# Substitutions in a minibinder against a Streptomyces DUF2750 domain-containing protein

Target sequence: MPETQRNIASFSSAPNGWRVAIADTRDKELIIAPIVGWACLTSDAPYAHMGDGDLDPLVLWNNLNDPFVSLLSQTLDDWGSGSDKGRHHVHEILPPEHEPSQVPEGWSVRT

Starting binder sequence: MKEKDKIRAFFLSEDVAKDFLEKIKKLGVEPTIHEIGDDLILTQYSLRDEETGEPVAFFIVQIGDKERYQVIFKDEEKIKNRKIKLIKD

Predicted complex (target, then binder):
Amino acid sequence: MPETQRNIASFSSAPNGWRVAIADTRDKELIIAPIVGWACLTSDAPYAHMGDGDLDPLVLWNNLNDPFVSLLSQTLDDWGSGSDKGRHHVHEILPPEHEPSQVPEGWSVRT
Amino acid sequence: MKEKDKIRAFFLSEDVAKDFLEKIKKLGVEPTIHEIGDDLILTQYSLRDEETGEPVAFFIVQIGDKERYQVIFKDEEKIKNRKIKLIKD
């Protein structure tokens, strides 16, 4: 299927303590960021086979006290341009009070 | 077109944000408030574009004594040019 992009059916908030761990394969680092909400996705393609239940996290990024919120899928797409293609990917969605699992040897964890 | 379907996350000027907040107040929408760490407060509103039914997320981002306003929506110009009519989600 060529470039089917899913529409957002609704936004919701996340319970406190959910986070995403993003793997930075160049710097060998897990980036941990809060999930504050969810975008519930649909598809506008005629033969979309995924249901309306798929969620795209709304992530709060806070680089140097400059916080902003974005959709995780959109952020990863933006980060993956040019020479950085494939650099970042989702390692894990972390429920409250869970620590990252299966952290690769030699990697650091940054919050 | 793929570009037109891409959702946008963008900041609002204080003037546009004030207009947006007045619309929200008239609707009576209740926010969700996130307290993150010691000094970051995120206020989240869930709304829709009356014309299209498309969802709109609006955030007030407070860190220390700074406050900023952010929208997630597919039609950035409709928001920034004050052309949007909002309804409750």
């Amino acid at each position: 299927m060529p470039e089917t992009q899913r529409n957002i059916a609704s936004f919701s908030s996340a319970p406190n303590g959910w986070r995403v761990a993003i793997a930075d394969t160049r710097d060998k680092e897990l980036i941990i960021a809060p999930i504050v909400g969810w975008a519930c996705l649909t598809s506008d393609a005629p033969y979309a086979h995924m249901g309306d239940g798929d969620l795209d996290p709304l992530v709060l990024w806070n680089n140097l006290n400059d916080p902003f919120v974005s959709l995780l899928s959109q952020t990863l797409d933006d980060w993956g341009s040019g020479s950085d293609k494939g650099r970042h990917h989702v390692h894990e969605i972390l429920p409250p009070e869970h620590e990252p699992s299966q952290v690769p040897e030699g990697w650091s964890v940054r919050t | 077109m793929k570009e037109k379907d891409k959702i946008r996350a963008f900041f609002l000027s204080e003037d546009v944000a004030k207009d947006f907040l007045e619309k929200i107040k008239k609707l009576g929408v209740e926010p969700t408030i996130h307290e993150i760490g010691d000094d970051l407060i995120l206020t989240q509103y869930s709304l829709r574009d009356e014309e299209t039914g498309e969802p709109v997320a609006f955030f007030i981002v407070q860190i220390g004594d700074k406050e900023r306003y952010q929208v997630i929506f597919k039609d950035e110009e409709k928001i920034k040019n004050r052309k949007i009519k909002l309804i409750k989600d």

All structures and effects on binding described here were computed, and none has been tested by experiment.

## Candidate 1: L40V, P55K, I63P, R68Y

In the starting binder, L40 rested against target L60 and P67, P55 against target I8, S10 and F11, and I63 against target N65 and P67. Binder R68 formed a salt bridge with target D66.

Predicted affinity fell sharply. V40 only grazed target L60, K55 gave up target S10 and F11 while reaching A9, and P63 lost target N65. Y68 replaced the salt bridge with a hydrogen bond. Poorer packing probably contributed, as may a proline within a strand.

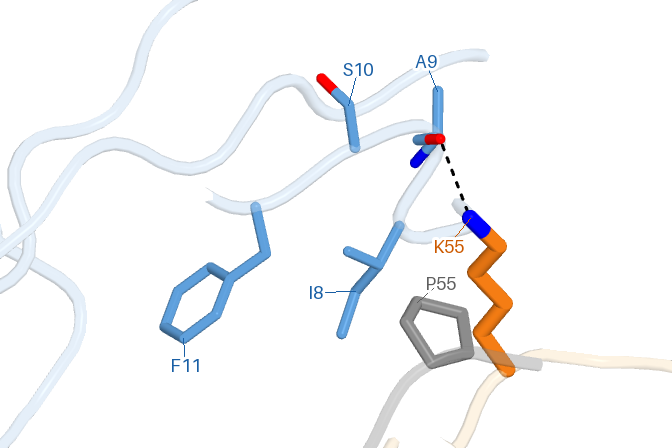
P55K beside target I8, A9, S10 and F11, with the old side chain gray, the new one orange and target residues blue. Only one of the repeated predictions is pictured each time, with dashes for its possible hydrogen bonds; the description keeps to bonds found in a majority of the models.

## Candidate 2: K2A, R48Y, I63Q, I72W

Binder K2 paired with target E3, and R48 hydrogen-bonded to the target backbone at A9. I63 lay against target N65 and P67, and I72 against target F11.

This candidate ranked far worse and could not be placed reliably on the target. Tryptophan may have been too bulky at 72, but any of the substitutions could have contributed.

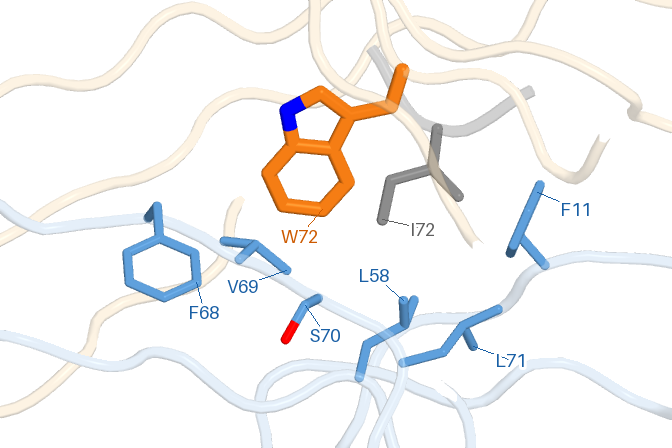
I72W laid onto the earlier pose, near target F11, L58 and F68 through L71.

## Candidate 3: L40V, E54I

Binder L40 contacted target L60 and P67, whereas E54 only brushed target I8.

Predicted binding was weaker. V40 kept both partners, and I54 had no lasting contact. Elsewhere, binder Q44 and S46 lost their hydrogen bonds to the target backbone at S12 and F11, suggesting a small shift in fit.

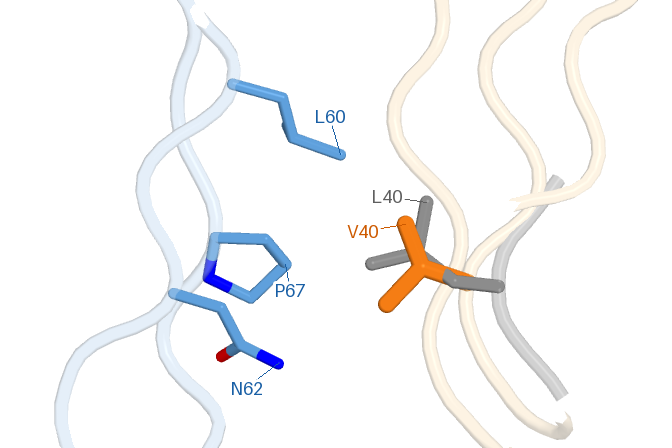
L40V with target L60, N62 and P67.

## Candidate 4: I7A, R68K

Binder I7 touched target I8 and L71 and made a backbone hydrogen bond to target Q74. R68 paired with target D66.

Predicted affinity rose, and this candidate became the running best, carrying both substitutions forward. A7 retained only target I8, while binder I72 picked up target L71. K68 kept the salt bridge and added a hydrogen bond to the target backbone at P67. Lysine may have suited this site by serving both partners, although its effect was not separated from that of I7A.

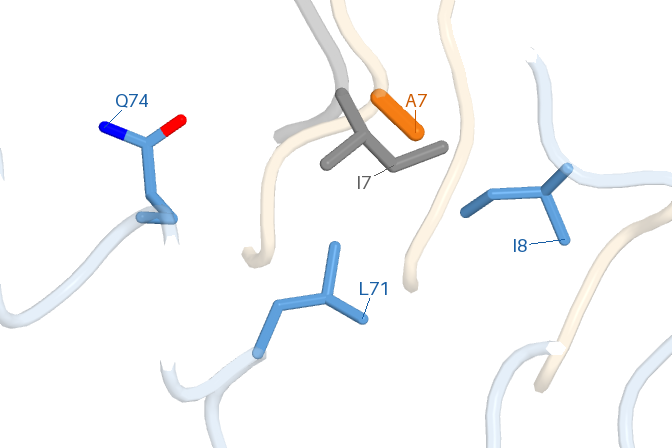
I7A with target I8, L71 and Q74.

## Candidate 5: Q44H, P55D, Q70R, D89N

Binder Q44 and Q70 hydrogen-bonded to the target backbone at S12 and V69, respectively, and Q70 also packed against target F68 and V69. P55 covered target I8 through F11, and D89 scarcely reached target F11.

The candidate ranked far lower, with no dependable binding pose. Replacing both glutamines may have disrupted their hydrogen bonds, and a charge at 55 probably suited the partly nonpolar surface poorly.

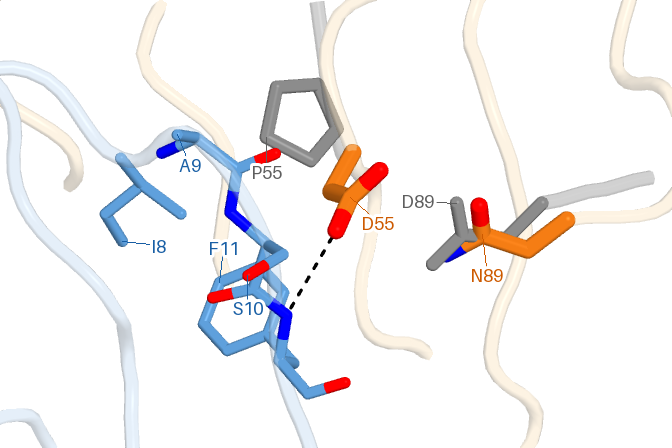
P55D and D89N with target I8, A9, S10 and F11.

## Candidate 6: D5N, I36W, L42D, P55N

Binder D5 made a backbone hydrogen bond to target Q5. I36 touched target L60, L42 sat against target V36 and V69, and P55 covered target I8 through F11.

Predicted binding was greatly reduced, and the arrangement of the complex was uncertain. L42D was a plausible cause, since burying a carboxylate against valines is costly.

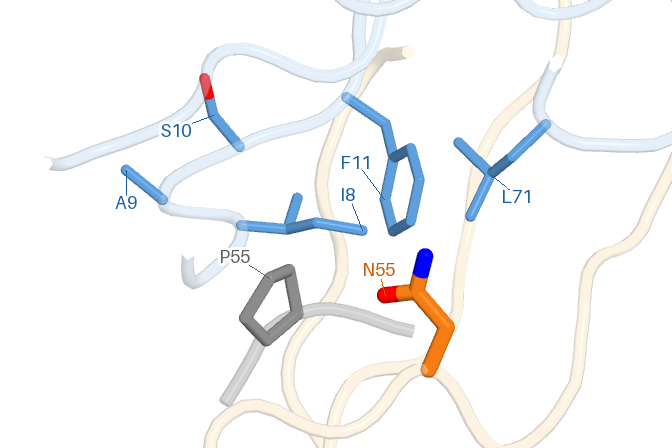
P55N superimposed on the earlier pose, beside target I8 through F11 and L71.

## Candidate 7: I63K, I87Q

Binder I63, in the fourth strand, lay against the target loop at N65 and P67. I87 had no persistent target contact.

Predicted affinity dropped steeply, and no convincing pose emerged. I63K was the likelier cause because it put a flexible, charged side chain where a compact hydrophobic one had met the proline ring.

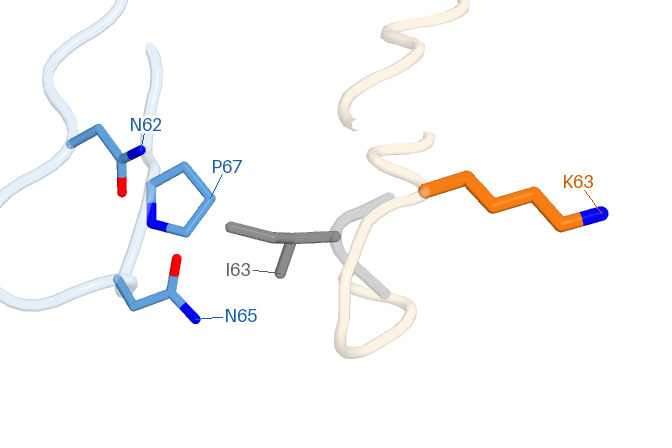
I63K laid onto the earlier pose, near target N62, N65 and P67.

## Candidate 8: K6Y, A57L, K66H, K68P

Binder K6 skimmed target Q5, Q74 and D77, and K66 skimmed target N65. A57 touched target F11, while K68 bonded to target D66 and P67.

This combination ranked far worse and adopted a different pose. Y6 met target S73, Q74 and D77, L57 met target I8 and S10, and H66 met target P67. P68 had no stable contact. Losing the lysine's bonds and enlarging residue 57 may have displaced the binder.

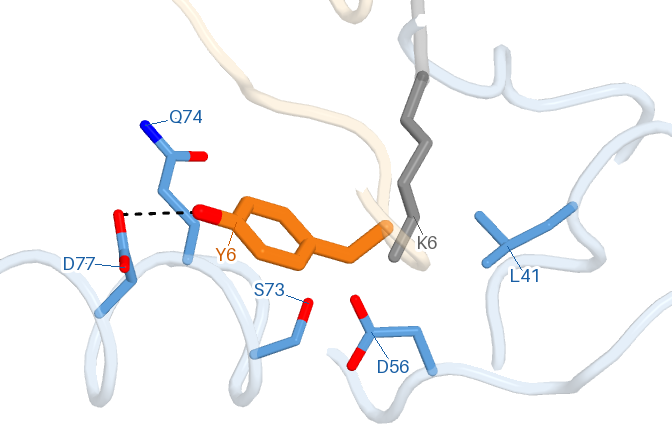
K6Y with the old binder laid onto the new pose, near target L41, D56, S73, Q74 and D77.

## Candidate 9: A7V, H34Y, I63N, K68R

Binder A7 touched target I8, and H34 packed against target V36 and hydrogen-bonded to its backbone. I63 met target N65 and P67, and K68 bonded to target D66 and P67.

Predicted binding weakened. V7 added target L71, Y34 added target S13, and N63 hydrogen-bonded to target N65. However, R68 lacked the backbone bond to target P67, binder L42 lost target V69, and binder Q44 lost its bond to target S12. The gains apparently did not offset these losses.

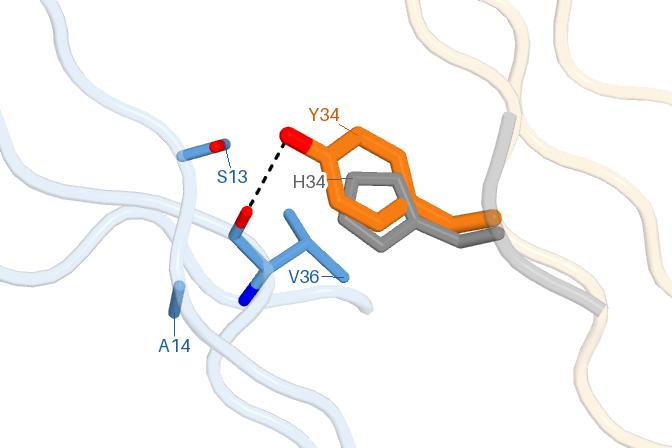
H34Y with target S13, A14 and V36.

## Candidate 10: E54Q, A57S, I63V, I72V

Binder E54 grazed target I8, and A57 touched target F11. I63 contacted target N65 and P67, and I72 contacted target F11 and L71.

The candidate ranked lower. Most contacts survived, but V63 no longer reached target N65, and binder Q44 lost its bond to target S12. Shorter side chains at 63 and 72 and a more polar one at 57 may have loosened the packing.

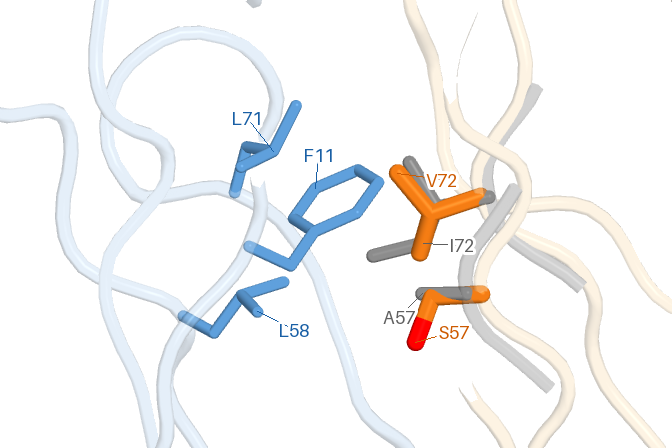
I72V and A57S with target F11, L58 and L71.

## Candidate 11: K2R, F11H, P55F, I72V

Binder K2 brushed target Q5, and binder F11 rested on target F68. P55 covered target I8 through F11, while I72 met target F11 and L71.

Predicted affinity fell substantially. R2 and H11 made no sustained contact, F55 kept only target I8 and F11, and V72 kept only target L71. Binder Q44 again lost its hydrogen bond. Phenylalanine at 55 seemed to follow the target strand less closely than proline had.

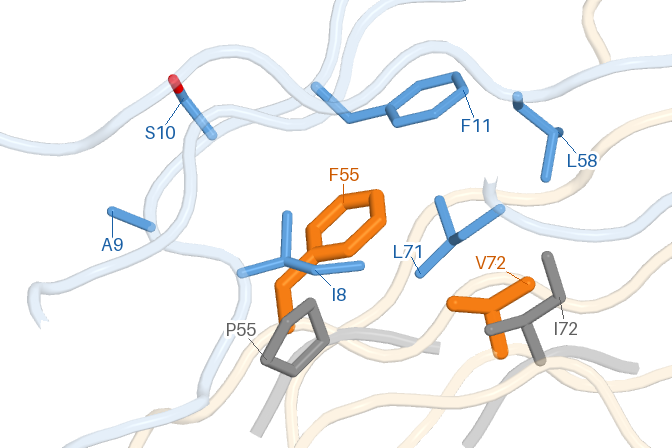
P55F and I72V with target I8 through F11, L58 and L71.

## Candidate 12: E3K, D5K, I36F, I87Q

Binder E3 and I87 had no regular target partners. D5 made a backbone hydrogen bond to target Q5, and I36, in the second strand, touched target L60.

Predicted binding was stronger, and all four substitutions passed into the new running best. F36 spanned target P34, V36 and L60, while K3, K5 and Q87 made no lasting contacts. The aromatic ring probably covered this hydrophobic patch more fully. The added positive charge might also have helped against an acidic target, so the gain could not be assigned to I36F alone.

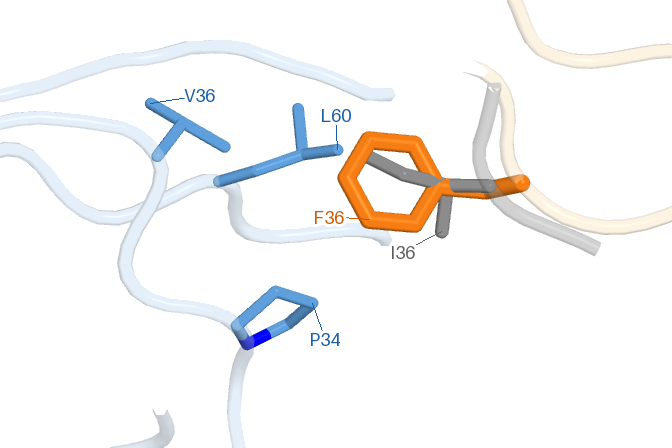
I36F with target P34, V36 and L60.

## Candidate 13: S46A, I63K

Binder S46 made only marginal contact with target F11, and I63 packed against target N65 and P67.

This pair ranked far worse and gave no reliable pose. Lysine at 63 had now accompanied that result with different partner substitutions, strengthening the inference that it was poorly tolerated.

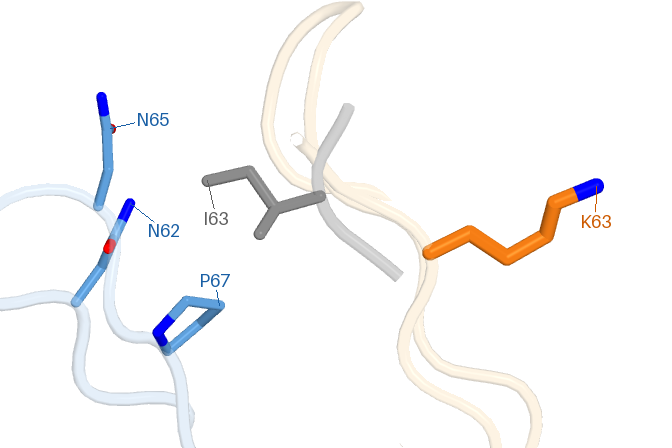
I63K superimposed on the earlier pose, with target N62, N65 and P67.

## Candidate 14: H34F, L42F

Binder H34 touched target V36 and hydrogen-bonded to its backbone. On the neighboring strand, L42 contacted target V36 and V69.

Predicted binding was much weaker, and the binder's position was unresolved. Phenylalanine could not supply the histidine's hydrogen bond, and the two larger rings may have crowded target V36.

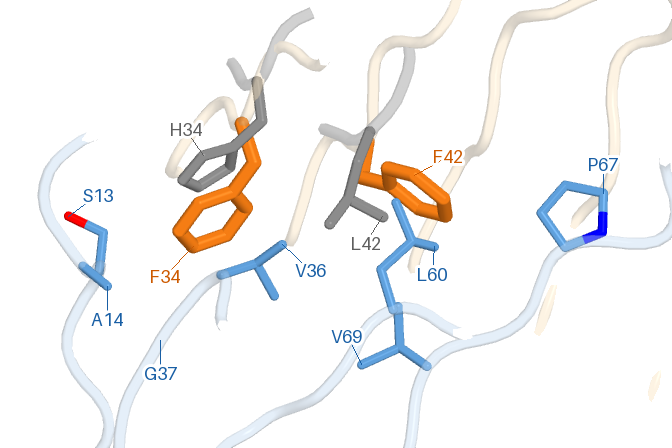
H34F and L42F laid onto the earlier pose, near target S13, V36, L60, P67 and V69.

## Candidate 15: Q44F, I63K

Binder Q44 hydrogen-bonded to the target backbone at S12, and I63 met target N65 and P67.

The candidate ranked far lower, without a trustworthy pose. Q44F removed a hydrogen-bonding amide, but the presence of I63K obscured its individual cost.

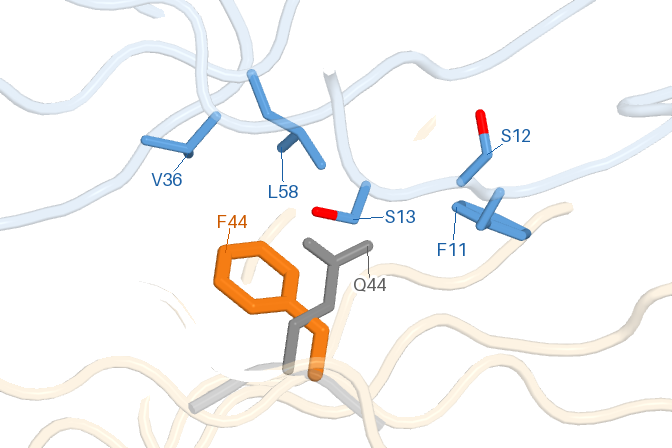
Q44F with target F11, S12, S13, V36 and L58.

## Candidate 16: K6H, H34M, V61S, I63H

Binder K6 grazed target Q5, and H34 bonded to target V36. V61 and I63 both lay against target P67, with I63 also reaching target N65.

Predicted affinity declined steeply, and no well-defined complex emerged. Likely contributors were the loss of the hydrogen-bonding ring at 34 and the more polar surroundings of target P67.

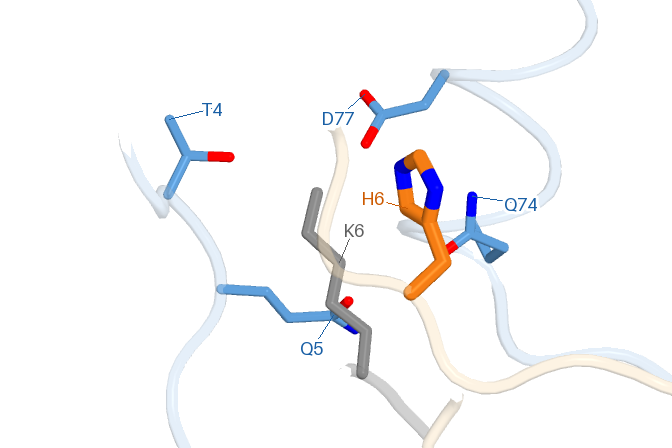
K6H laid onto the earlier pose, near target T4, Q5, Q74 and D77.

## Candidate 17: L42Q, A57V, V61M, I72N

Binder L42 touched target V36 and V69, and A57 touched target F11. V61 met target P67, and I72 met target F11 and L71.

Predicted binding was markedly reduced. V57 kept its partner, but Q42 lost target V69, M61 shifted to target F68, and N72 only skimmed the surface. Binder H34 and Q44 lost their hydrogen bonds. The amides at 42 and 72 were probably poor matches for these nonpolar sites.

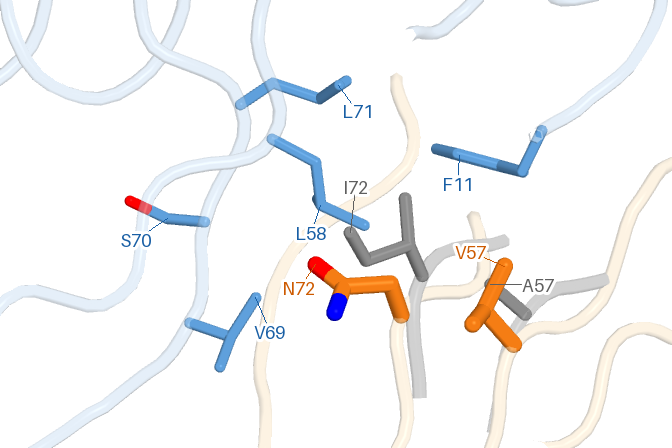
I72N and A57V with target F11, L58, V69, S70 and L71.

## Candidate 18: R8K, R48S, V61I, I72L

Binder R8 lay against target Q74 and paired with target D78, while R48 bonded to the target backbone at A9. V61 touched target P67, and I72 touched target F11 and L71.

Predicted binding was essentially unchanged, and the running best was retained. I61 and L72 preserved their contacts, consistent with tolerance for similar hydrophobic residues. K8 and S48 lost theirs, while binder H34 gained a hydrogen bond to target N16. Either the arginine contacts mattered little or other changes compensated.

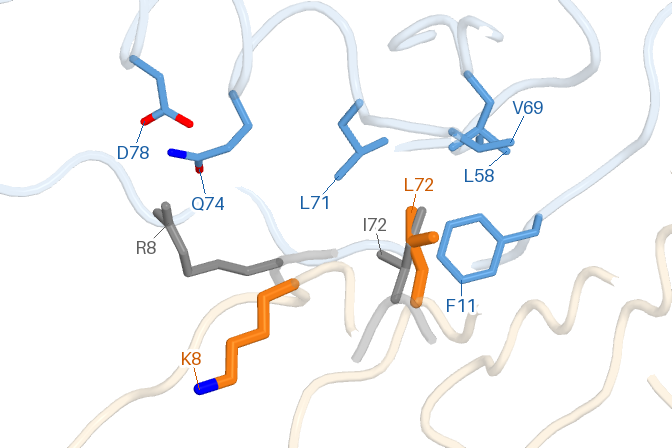
I72L and R8K with target F11, L58, V69, L71, Q74 and D78.

## Candidate 19: H34V, F36Y

Binder H34 packed against and hydrogen-bonded to target V36, and F36 covered target P34, V36 and L60.

This candidate ranked far worse. Y36 kept the same partners, but V34 lost target V36 and only brushed target N16. Binder Q44 and K68 lost their bonds to the target backbone, and binder L42 lost target V69. H34V was the likelier cause, although a cost from the tyrosine hydroxyl could not be excluded.

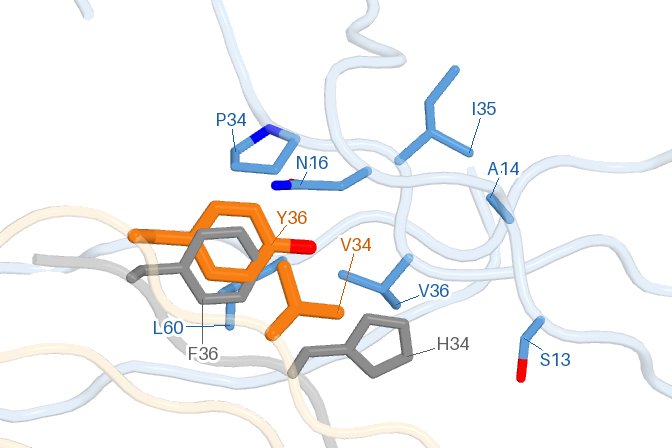
F36Y and H34V with target S13, A14, N16, P34, I35, V36 and L60.

## The final design

Candidate 12 was the best overall and ranked far higher than the start, with a confidently predicted interface. It carried E3K, D5K, I7A, I36F, R68K and I87Q.

Final binder sequence: MKKKKKARAFFLSEDVAKDFLEKIKKLGVEPTIHEFGDDLILTQYSLRDEETGEPVAFFIVQIGDKEKYQVIFKDEEKIKNRKIKLQKD

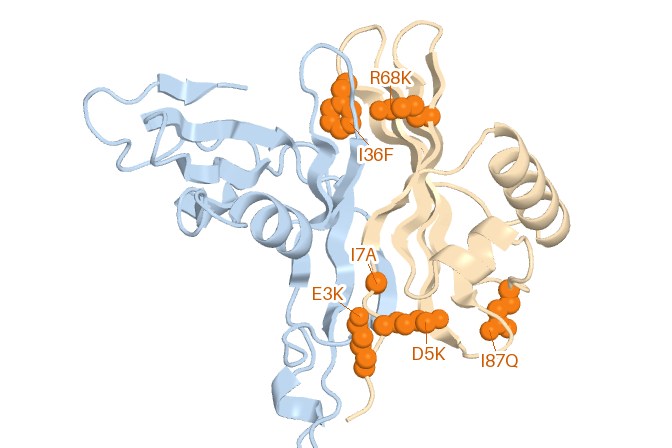
The final complex, with the target pale blue, the binder pale orange and side chains that differ from the start shown as orange spheres.

## What the predictions favored against this target

The predictions favored a binder sheet with closely fitted hydrophobic side chains. Binder F36, L40, L42 and F59 covered target P34, V36, L60 and V69, while V61 and I63 met target P67. Binder P55 and A57 provided compact surfaces against the target strand from I8 to F11, and isoleucine or leucine at 72 reached target F11 and L71.

Polar side chains were favored where they could reach the target backbone: binder H34 at target V36, Q44 at target S12, and Q70 at target V69. Binder K68 both bonded to target P67 and paired with target D66. The Q44 bond often disappeared in lower-ranking candidates even when Q44 itself was unchanged, suggesting that it reflected the overall fit.

The predictions argued against lysine at binder position 63, polar or charged residues at 42 and 72, proline at 63 or 68, and replacement of H34 or P55. Because every candidate combined substitutions, these preferences remained inferences about individual positions.